Redesigning a minibinder against a Rhodocyclaceae hemerythrin family protein

The starting design is an 84-residue minibinder, two helices joined by a loop, lying against a helical face of a hemerythrin family protein from a Rhodocyclaceae bacterium. All structures and binding changes here are computational predictions, not measurements.

Target sequence: MPLIEWNASMATGHMEIDAQHTVLVAILNRLHDSIQAGEGEATTALVLKELIEYTRYHFRSEEALMVHIPSEVAQAHKNNHARLIQQVREFEAQCERGEIHPSELLDFLKDWLLLHITGTDKQLASALNKERQPA

Starting binder: MSLEEEIKELEKKLDELYDEGGKEIAELEALYLDVYEKTRGKSKEERAKAKEEVMKKDREYMEEFNKKAEAIEKEIEEREKKLQ

The two are predicted to dock like this:
């Protein structure tokens, strides 16, 4: 069973954001599978690096869309993006030093992603739909 | 007041709800990020408890927020049907 099963309640309604969210879920599930299968530190570390780089790409995509929403909301959302990346890199460094197991980072990211998708990203998508309608 | 004017007022109310909600949602996410900073070096049980408190706050806020938004959307939809 996958760690996260994609379902309709996770959709924000913005096609490109939702497509990128499905990729993030797939990479998280792959990280989970690597850990569960005992595929080894090198394989798991590679999947983790791919996840971090895709997350950064995803955040850049969202931030490009934020020019269309109130600056206070956009700034708070961007600050959370920056904090998330900083924490994930710290987790990665701790994993490399053997101080924590990669499953702890996976658990952190799983719940964060669900909270982020259903909260701040739905808010972003809703604001984008509002701008498009009043034209 | 005309139905068109009522719809516009409802749409403005919905816009205001989304604008204010965005700040609170971002703050809830920040609280989630705080959990992991503040529980560094603590047990997995302590971290899980702190995380669940934030996740519960988020669920409660989002349920109330979504209920308000859906109520306004329903009122708009009802008035749009009368204009047909």
């Amino acid at each position: 069973m996958p760690l996260i099963e994609w379902n309709a309640s996770m959709a924000t309604g913005h096609m490109e954001i939702d497509a990128q969210h499905t990729v993030l879920v797939a990479i998280l599930n792959r990280l989970h599978d690597s850990i569960q299968a005992g595929e080894g530190e090198a394989t798991t570390a590679l999947v983790l690096k791919e996840l971090i780089e895709y997350t950064r790409y995803h955040f850049r995509s969202e931030e490009a869309l934020m020019v269309h929403i109130p600056s206070e909301v956009a700034q708070a959302h961007k600050n959370n993006h920056a904090r998330l990346i900083q924490q994930v890199r710290e987790f990665e460094a701790q994993c490399e030093r053997g101080e924590i197991h990669p499953s702890e980072l996976l658990d952190f990211l799983k719940d964060w992603l669900l909270l982020h998708i259903t909260g701040t990203d739905k808010q972003l998508a809703s604001a984008l739909n509002k701008e498009r309608q009043p034209a | 007041m005309s139905l068109e004017e009522e719809i516009k007022e409802l749409e403005k109310k919905l816009d205001e709800l989304y604008d204010e909600g965005g700040k609170e949602i971002a703050e809830l996410e920040a609280l989630y990020l705080d959990v992991y900073e503040k529980t560094r070096g603590k047990s997995k049980e302590e971290r899980a408890k702190a995380k669940e408190e934030v996740m519960k706050k988020d669920r409660e806020y989002m349920e109330e927020f979504n209920k308000k938004a859906e109520a306004i959307e329903k009122e708009i939809e009802e008035r749009e049907k009368k204009l047909q």

The binder's first helix makes most of the contact. Its Glu29 hydrogen bonds to target Trp112, His116 and Thr120, while its Tyr32, Leu33 and Tyr36 gather around target Phe108. The second helix reaches target Asp111 and Leu115. Each trial mutates the best binder so far, the parent sequence, and is compared with it. Mutated positions always belong to the binder.

1. Y36L+K51L replaces a tyrosine resting on target Phe91 and Phe108 and a lysine salt-bridged to target Asp111. Predicted binding is much weaker. The binder can no longer be placed reliably, so there are no new contacts to read, and lost aromatic packing, the lost charge pair or both could be responsible.

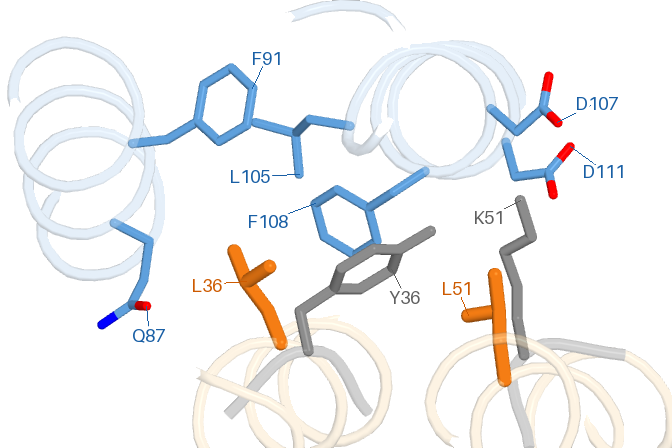
Y36L+K51L, with old side chains gray, new ones orange, and target residues including Phe91, Phe108 and Asp111 blue. These views use one predicted model apiece and draw its polar contacts as dashes; a bond that most other predictions lack is treated as absent in the text.

2. K23L+Y32F+L33F+Y36V alters the first helix. Lys23 pairs with target Glu72, Tyr32 hydrogen bonds to the backbone of target Phe108 and Trp112, Leu33 lies against target Leu84 and Phe108, and Tyr36 covers target Phe91 and Phe108. Computed binding goes up, and this becomes the parent sequence. Leu23 meets target Glu72 and Val73, Phe32 keeps its packing without the hydrogen bonds, Phe33 reaches target Trp112, and Val36 retains both aromatic partners. Better nonpolar fit is a plausible explanation, though no mutation can be singled out.

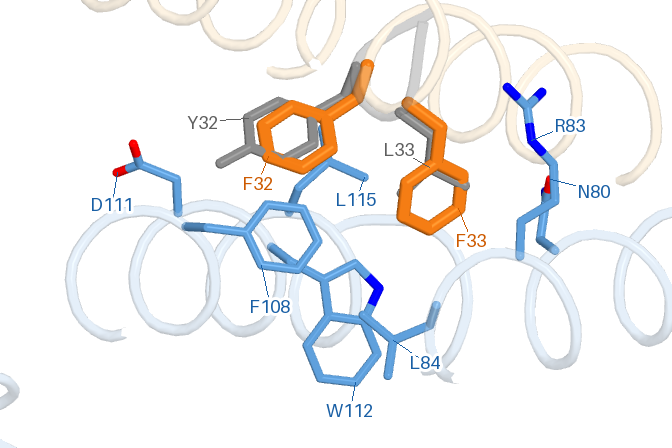
L33F and Y32F beside target Leu84, Phe108, Trp112 and Leu115.

3. L14R+E29R changes a leucine that grazes target Lys130 and the glutamate bonded to target Trp112 and Thr120. Predicted binding is about the same, and the parent sequence stays. Arg14 brushes target Asn129, while Arg29 lies against target Leu115 and hydrogen bonds to its backbone. That bond, with new contacts from binder Tyr18 and Gly22, may offset the loss of the glutamate's network.

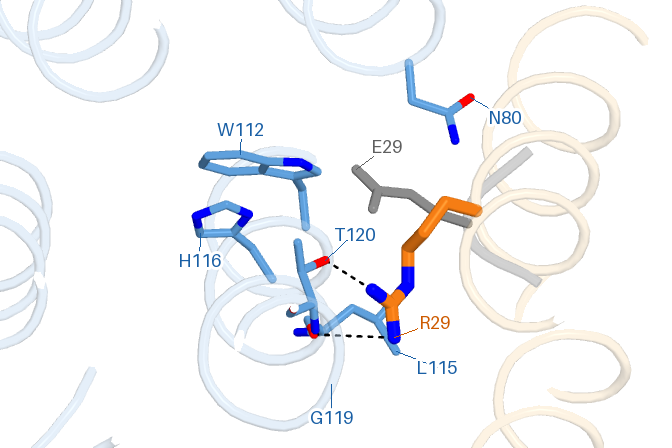
E29R among target Trp112, Leu115, His116 and Thr120.

4. In I25T+K38A, the isoleucine sits against target Gly119, Thr120 and Gln123, and the lysine has no lasting target contact. Predicted binding is stronger, so both mutations are carried forward. Thr25 keeps the same neighbours, Ala38 stays off the interface, and binder Glu29 recovers a hydrogen bond to target His116 that was lost in trial 2. A smaller, polar side chain may suit this fairly polar patch, although alanine could also help by favoring the helix.

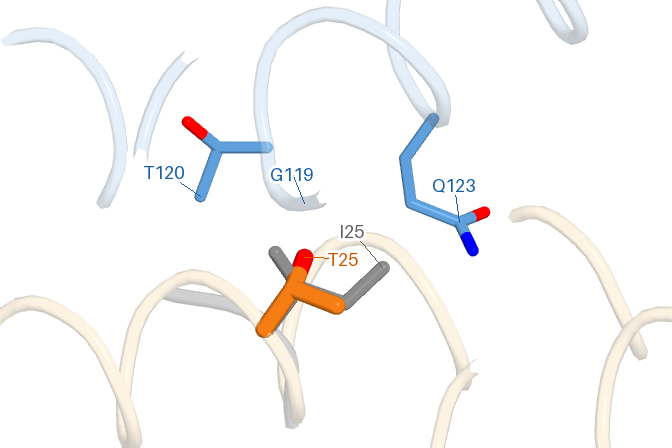
I25T next to target Gly119, Thr120 and Gln123.

5. E29L+M62Y replaces the glutamate bonded to target Trp112, His116 and Thr120, and a methionine lying on target Gly119, Lys122 and Gln123. Computed binding goes down sharply. Leu29 keeps some packing but makes none of those bonds, while Tyr62 bonds to target Asp121. Covering polar groups without supplying a partner is probably costly, though the bulkier tyrosine may contribute.

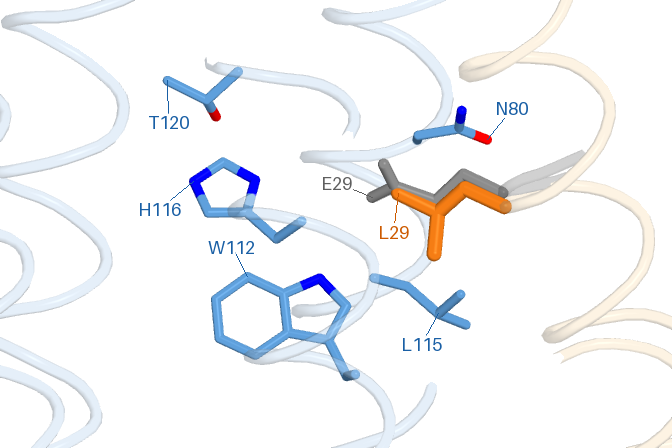
E29L with target Asn80, Trp112, His116 and Thr120.

6. L23F+F33Y+V36T+E77V changes Leu23, beside target Glu72 and Val73; Phe33, against target Leu84, Phe108 and Trp112; Val36, on target Phe91 and Phe108; and Glu77, off the interface. The result is weaker predicted binding. Phe23 only skims target Val73, Tyr33 adds hydrogen bonds to target Trp112 and the Asn80 backbone, and Thr36 keeps the valine's partners. Burying hydroxyls in a largely nonpolar patch may cost more than the new bonds return.

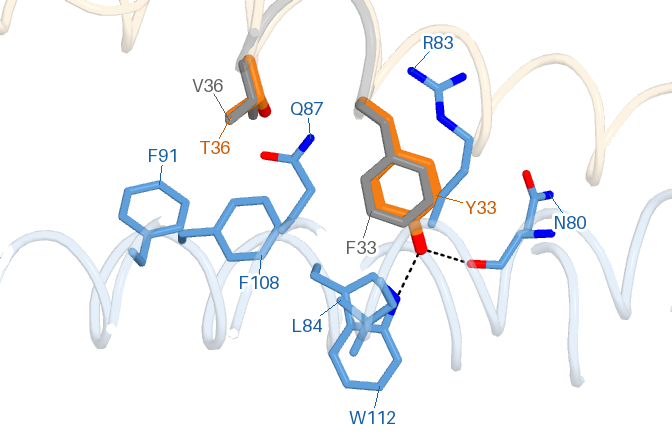
F33Y and V36T near target Asn80, Phe91, Phe108 and Trp112.

7. E29Y+F32Y+K51Q+E80D takes in the hydrogen-bonding Glu29, the Phe32 ring on target Phe108 and Trp112, the Lys51 bridge to target Asp111, and the noncontacting Glu80. Predicted binding is far weaker. Tyr29 still bonds to target Trp112 and His116, but not Thr120. Tyr32 bonds to target Asp111, which Gln51 hardly reaches. These neutral groups seem to be poor substitutes for the charged interactions they replace.

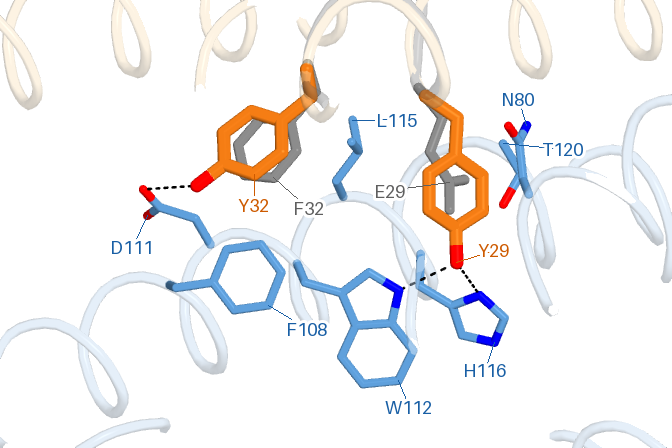
E29Y and F32Y alongside target Asp111, Trp112, His116 and Thr120.

8. G21T+D58S mutates a glycine at the fringe of target Gln123 and an aspartate touching target Leu115. Computed binding is essentially unchanged, and neither mutation is kept. Thr21 now meets target Gln123, but binder Thr25 and Phe65 let go of it, and Ser58 makes only faint contact. Gains and losses appear to cancel.

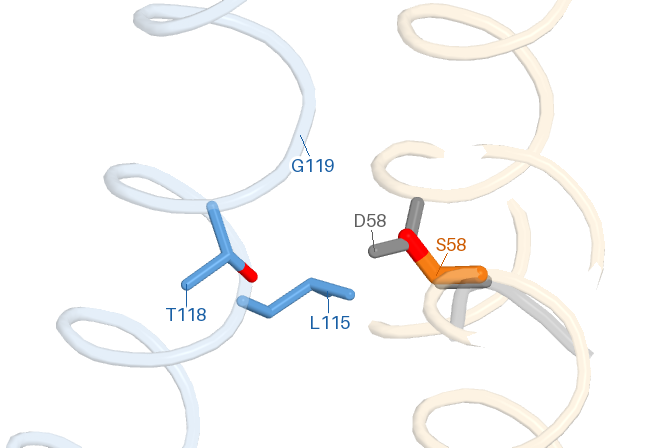
D58S near target Leu115, Thr118 and Gly119.

9. E29P+F33G exchanges the glutamate bonded to target Trp112, His116 and Thr120 and the ring seated against target Leu84 and Phe108. Computed binding goes down a long way. The binder shifts, Pro29 has no stable contact, and Gly33 just grazes target Gln87. Both new residues also tend to destabilize helices, which probably compounds the lost contacts.

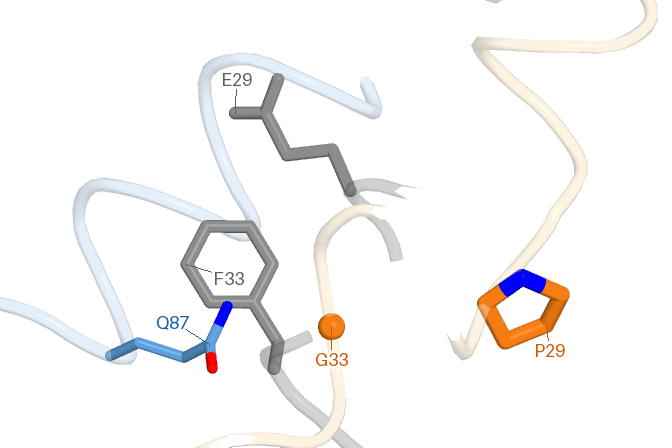
E29P+F33G near target Gln87, with the old binder laid onto the new pose.

10. D19T+D58N neutralizes aspartates that touch target Pro70 and Leu115, respectively. Computed binding goes up, giving a new parent sequence. Asn58 keeps target Leu115 and adds a hydrogen bond to target Thr118, while Thr19 lightly contacts target Pro70, Glu72 and Val73. The new bond may help, as may removing negative charge near target Glu72.

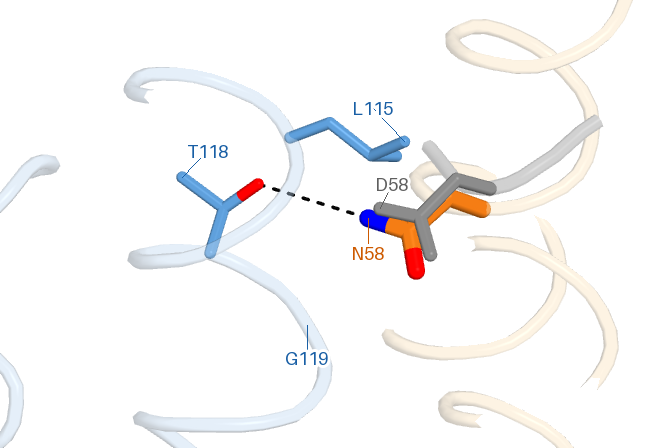
D58N beside target Leu115, Thr118 and Gly119.

11. L3D+F32Y+F33L+N58D changes the noncontacting Leu3, both rings on target Phe108 and Trp112, and the asparagine bonded to target Thr118. Predicted binding comes out weaker. Tyr32 bonds to the backbone of target Phe108, but Leu33 no longer reaches target Asn80 or Trp112, and Asp58 lacks the asparagine's bond. Binder Glu37 also loses its salt bridge to target Arg83, so the cost may be spread over several positions.

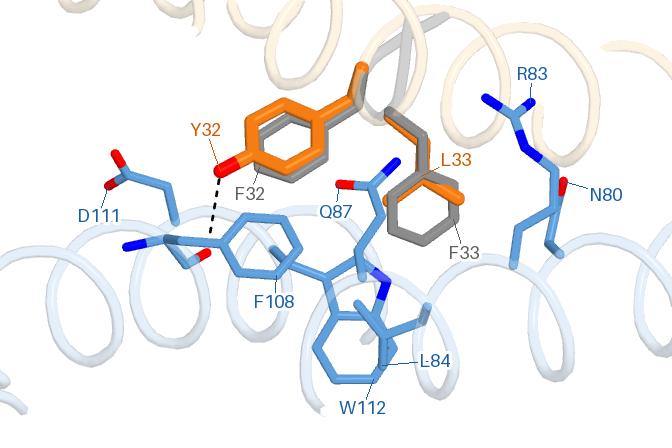
F33L and F32Y with target Asn80, Leu84, Phe108 and Trp112.

12. E63A+E70A replaces two second-helix glutamates that have no persistent target contact. Predicted binding holds about level, and the parent sequence is retained. The alanines stay clear of the target too, which probably explains the indifference.

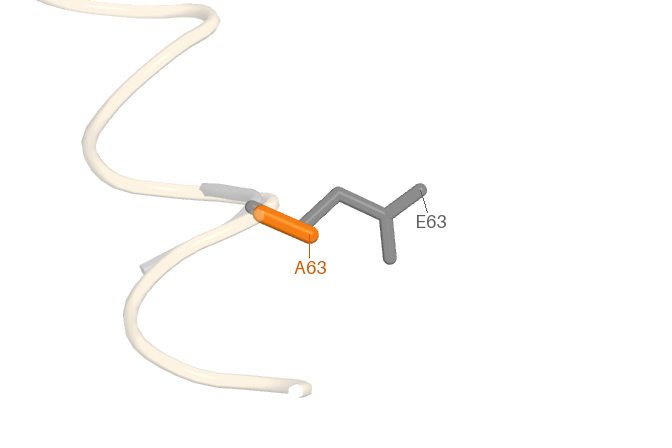
E63A, with no target residue close enough to draw.

13. E29N+K51E changes the partner of target Trp112, His116 and Thr120 together with the partner of target Asp111. Predicted binding is much weaker. Asn29 touches only target Asn80, and Glu51 puts a negative charge beside target Asp111. Asparagine seems too short to span the polar site, and a favorable charge pair has likely become a repulsion.

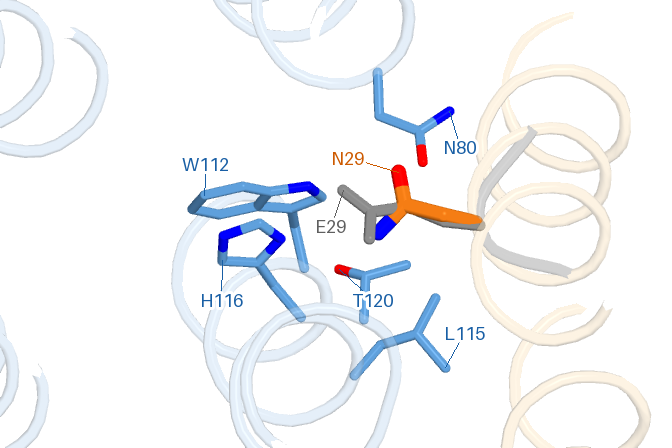
E29N among target Asn80, Trp112, His116 and Thr120.

14. E11F+L23P+A26E+K51F involves Glu11, clear of the target; Leu23, on target Glu72 and Val73; Ala26, against target Ala76; and Lys51, paired with target Asp111. Computed binding goes down steeply. Phe11 reaches target Arg132 through Pro134, and Glu26 hydrogen bonds to target His77 and Asn80, but Phe51 cannot form the salt bridge. That loss and a proline within the first helix plausibly outweigh the added contacts.

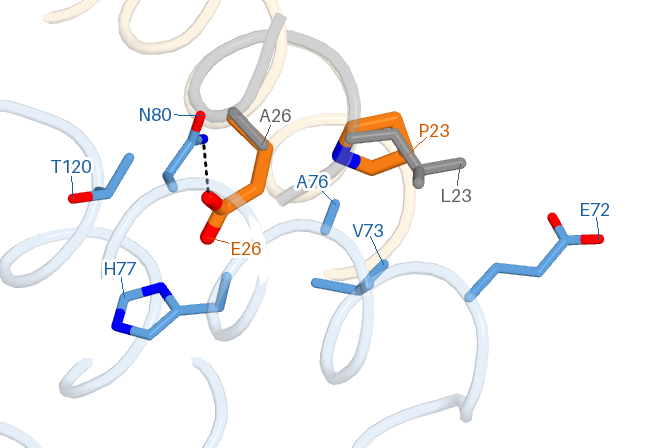
A26E and L23P near target Val73, Ala76, His77 and Asn80.

15. T19D+F32Y+F33L+N58D restores starting residues where Thr19 brushes target Pro70 and Glu72, the rings meet target Phe108 and Trp112, and Asn58 bonds to target Thr118. Here predicted binding is far weaker. Asp19 rests on target Pro70 and Leu33 again misses target Trp112, although Asp58 keeps the bond to target Thr118. The drop is larger than in trial 11, which has L3D in place of T19D, hinting that an acid at binder position 19 is unfavorable.

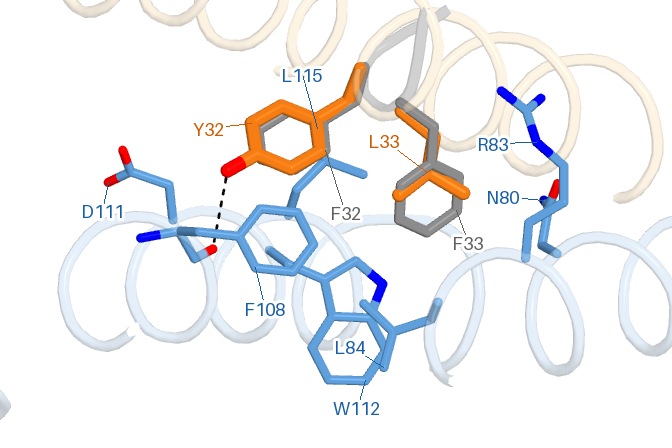
F33L and F32Y against target Arg83, Leu84, Phe108 and Trp112.

16. G21L+G22D adds side chains to glycines that both skim target Gln123, with Gly22 also near target Val73. Computed binding goes down by a large margin. Leu21 gains little, Asp22 presses against both target residues, and binder Glu29 loses its bond to target His116. Since threonine is tolerated at binder position 21 in trial 8, crowding or buried charge at 22 is the likelier cause, though it is not isolated.

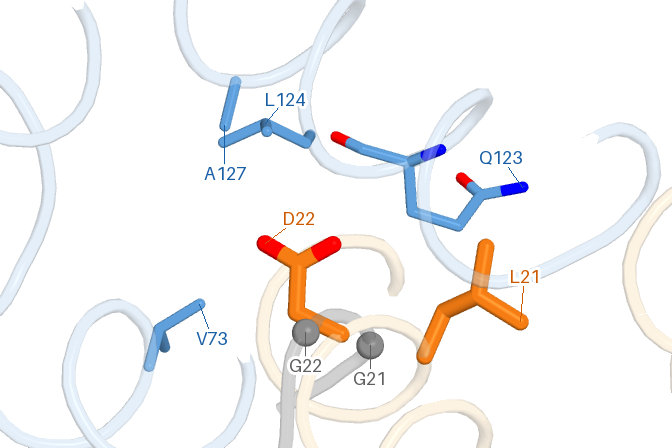
G22D and G21L beside target Val73, Gln123, Leu124 and Ala127.

17. F33G+E37A+R40K+F65T replaces the ring on target Leu84, Phe108 and Trp112, a glutamate paired with target Arg83, an arginine bonded to target Gln87, and a ring on target Gln123. Predicted binding is about the same, and the parent sequence stands. Gly33 makes a backbone hydrogen bond to target Gln87, and the other new residues contact little or nothing. Binder Glu29 gains a bond to target Asn80, but the contacts do not really explain why so much can be removed.

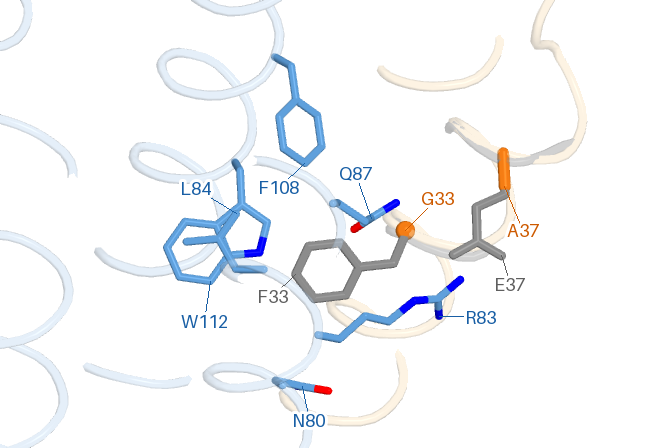
F33G and E37A with target Arg83, Gln87, Phe108 and Trp112.

18. T19E+F32D+F33L+K51L changes the threonine near target Glu72, both rings on target Phe108 and Trp112, and the lysine bridging to target Asp111. Computed binding goes down. Glu19 approaches the like-charged target Glu72, Asp32 retains only target Leu115, and Leu33 only target Arg83. Leu51 touches target Asp111 and Leu115 without a salt bridge. Lost aromatic packing and poorer charge matching probably both contribute.

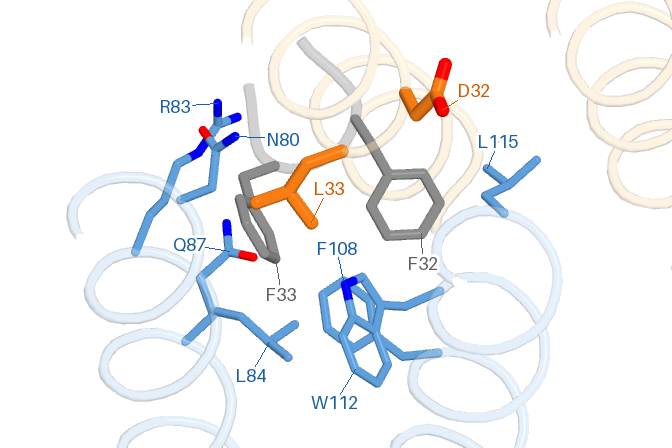
F33L and F32D near target Arg83, Phe108, Trp112 and Leu115.

The best design is the one from trial 10, carrying D19T+K23L+I25T+Y32F+L33F+Y36V+K38A+D58N. Its predicted binding is much stronger than that of the starting design, and its interface is modelled with confidence.

Final binder: MSLEEEIKELEKKLDELYTEGGLETAELEALFFDVVEATRGKSKEERAKAKEEVMKKNREYMEEFNKKAEAIEKEIEEREKKLQ

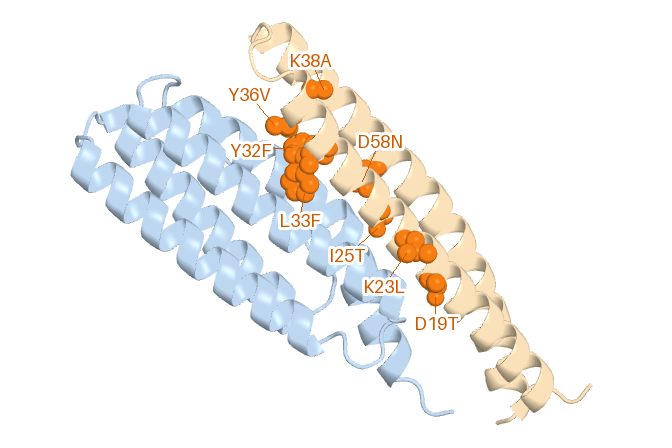
The final complex, with the target pale blue, the binder pale orange, and side chains that differ from the start as orange spheres.

The predictions favor a binder that joins a polar anchor to an adjacent nonpolar patch. The anchor is binder Glu29, hydrogen bonded to target Trp112, His116 and Thr120. Of its replacements, all tested alongside other mutations, only arginine appears in a design that holds level. Over target Leu84, Phe91, Phe108 and Trp112, the favored binder set is Phe32, Phe33 and Val36, although trial 17 shows that the ring at 33 can be dispensable. Around these, the predictions favor binder Lys51 opposite target Asp111, Leu23 beside target Val73, and modest, neutral polar residues at binder positions 19, 25 and 58.

They disfavor acids near target Glu72 or Asp111, prolines in the contacting helix, added hydroxyls in the nonpolar patch, and bulk or charge at binder Gly22. Each of these preferences is inferred from combined mutations. Extra contacts at the edges seem to do little for predicted binding when the central hydrogen bonds, the charge pairing or the helix itself is compromised.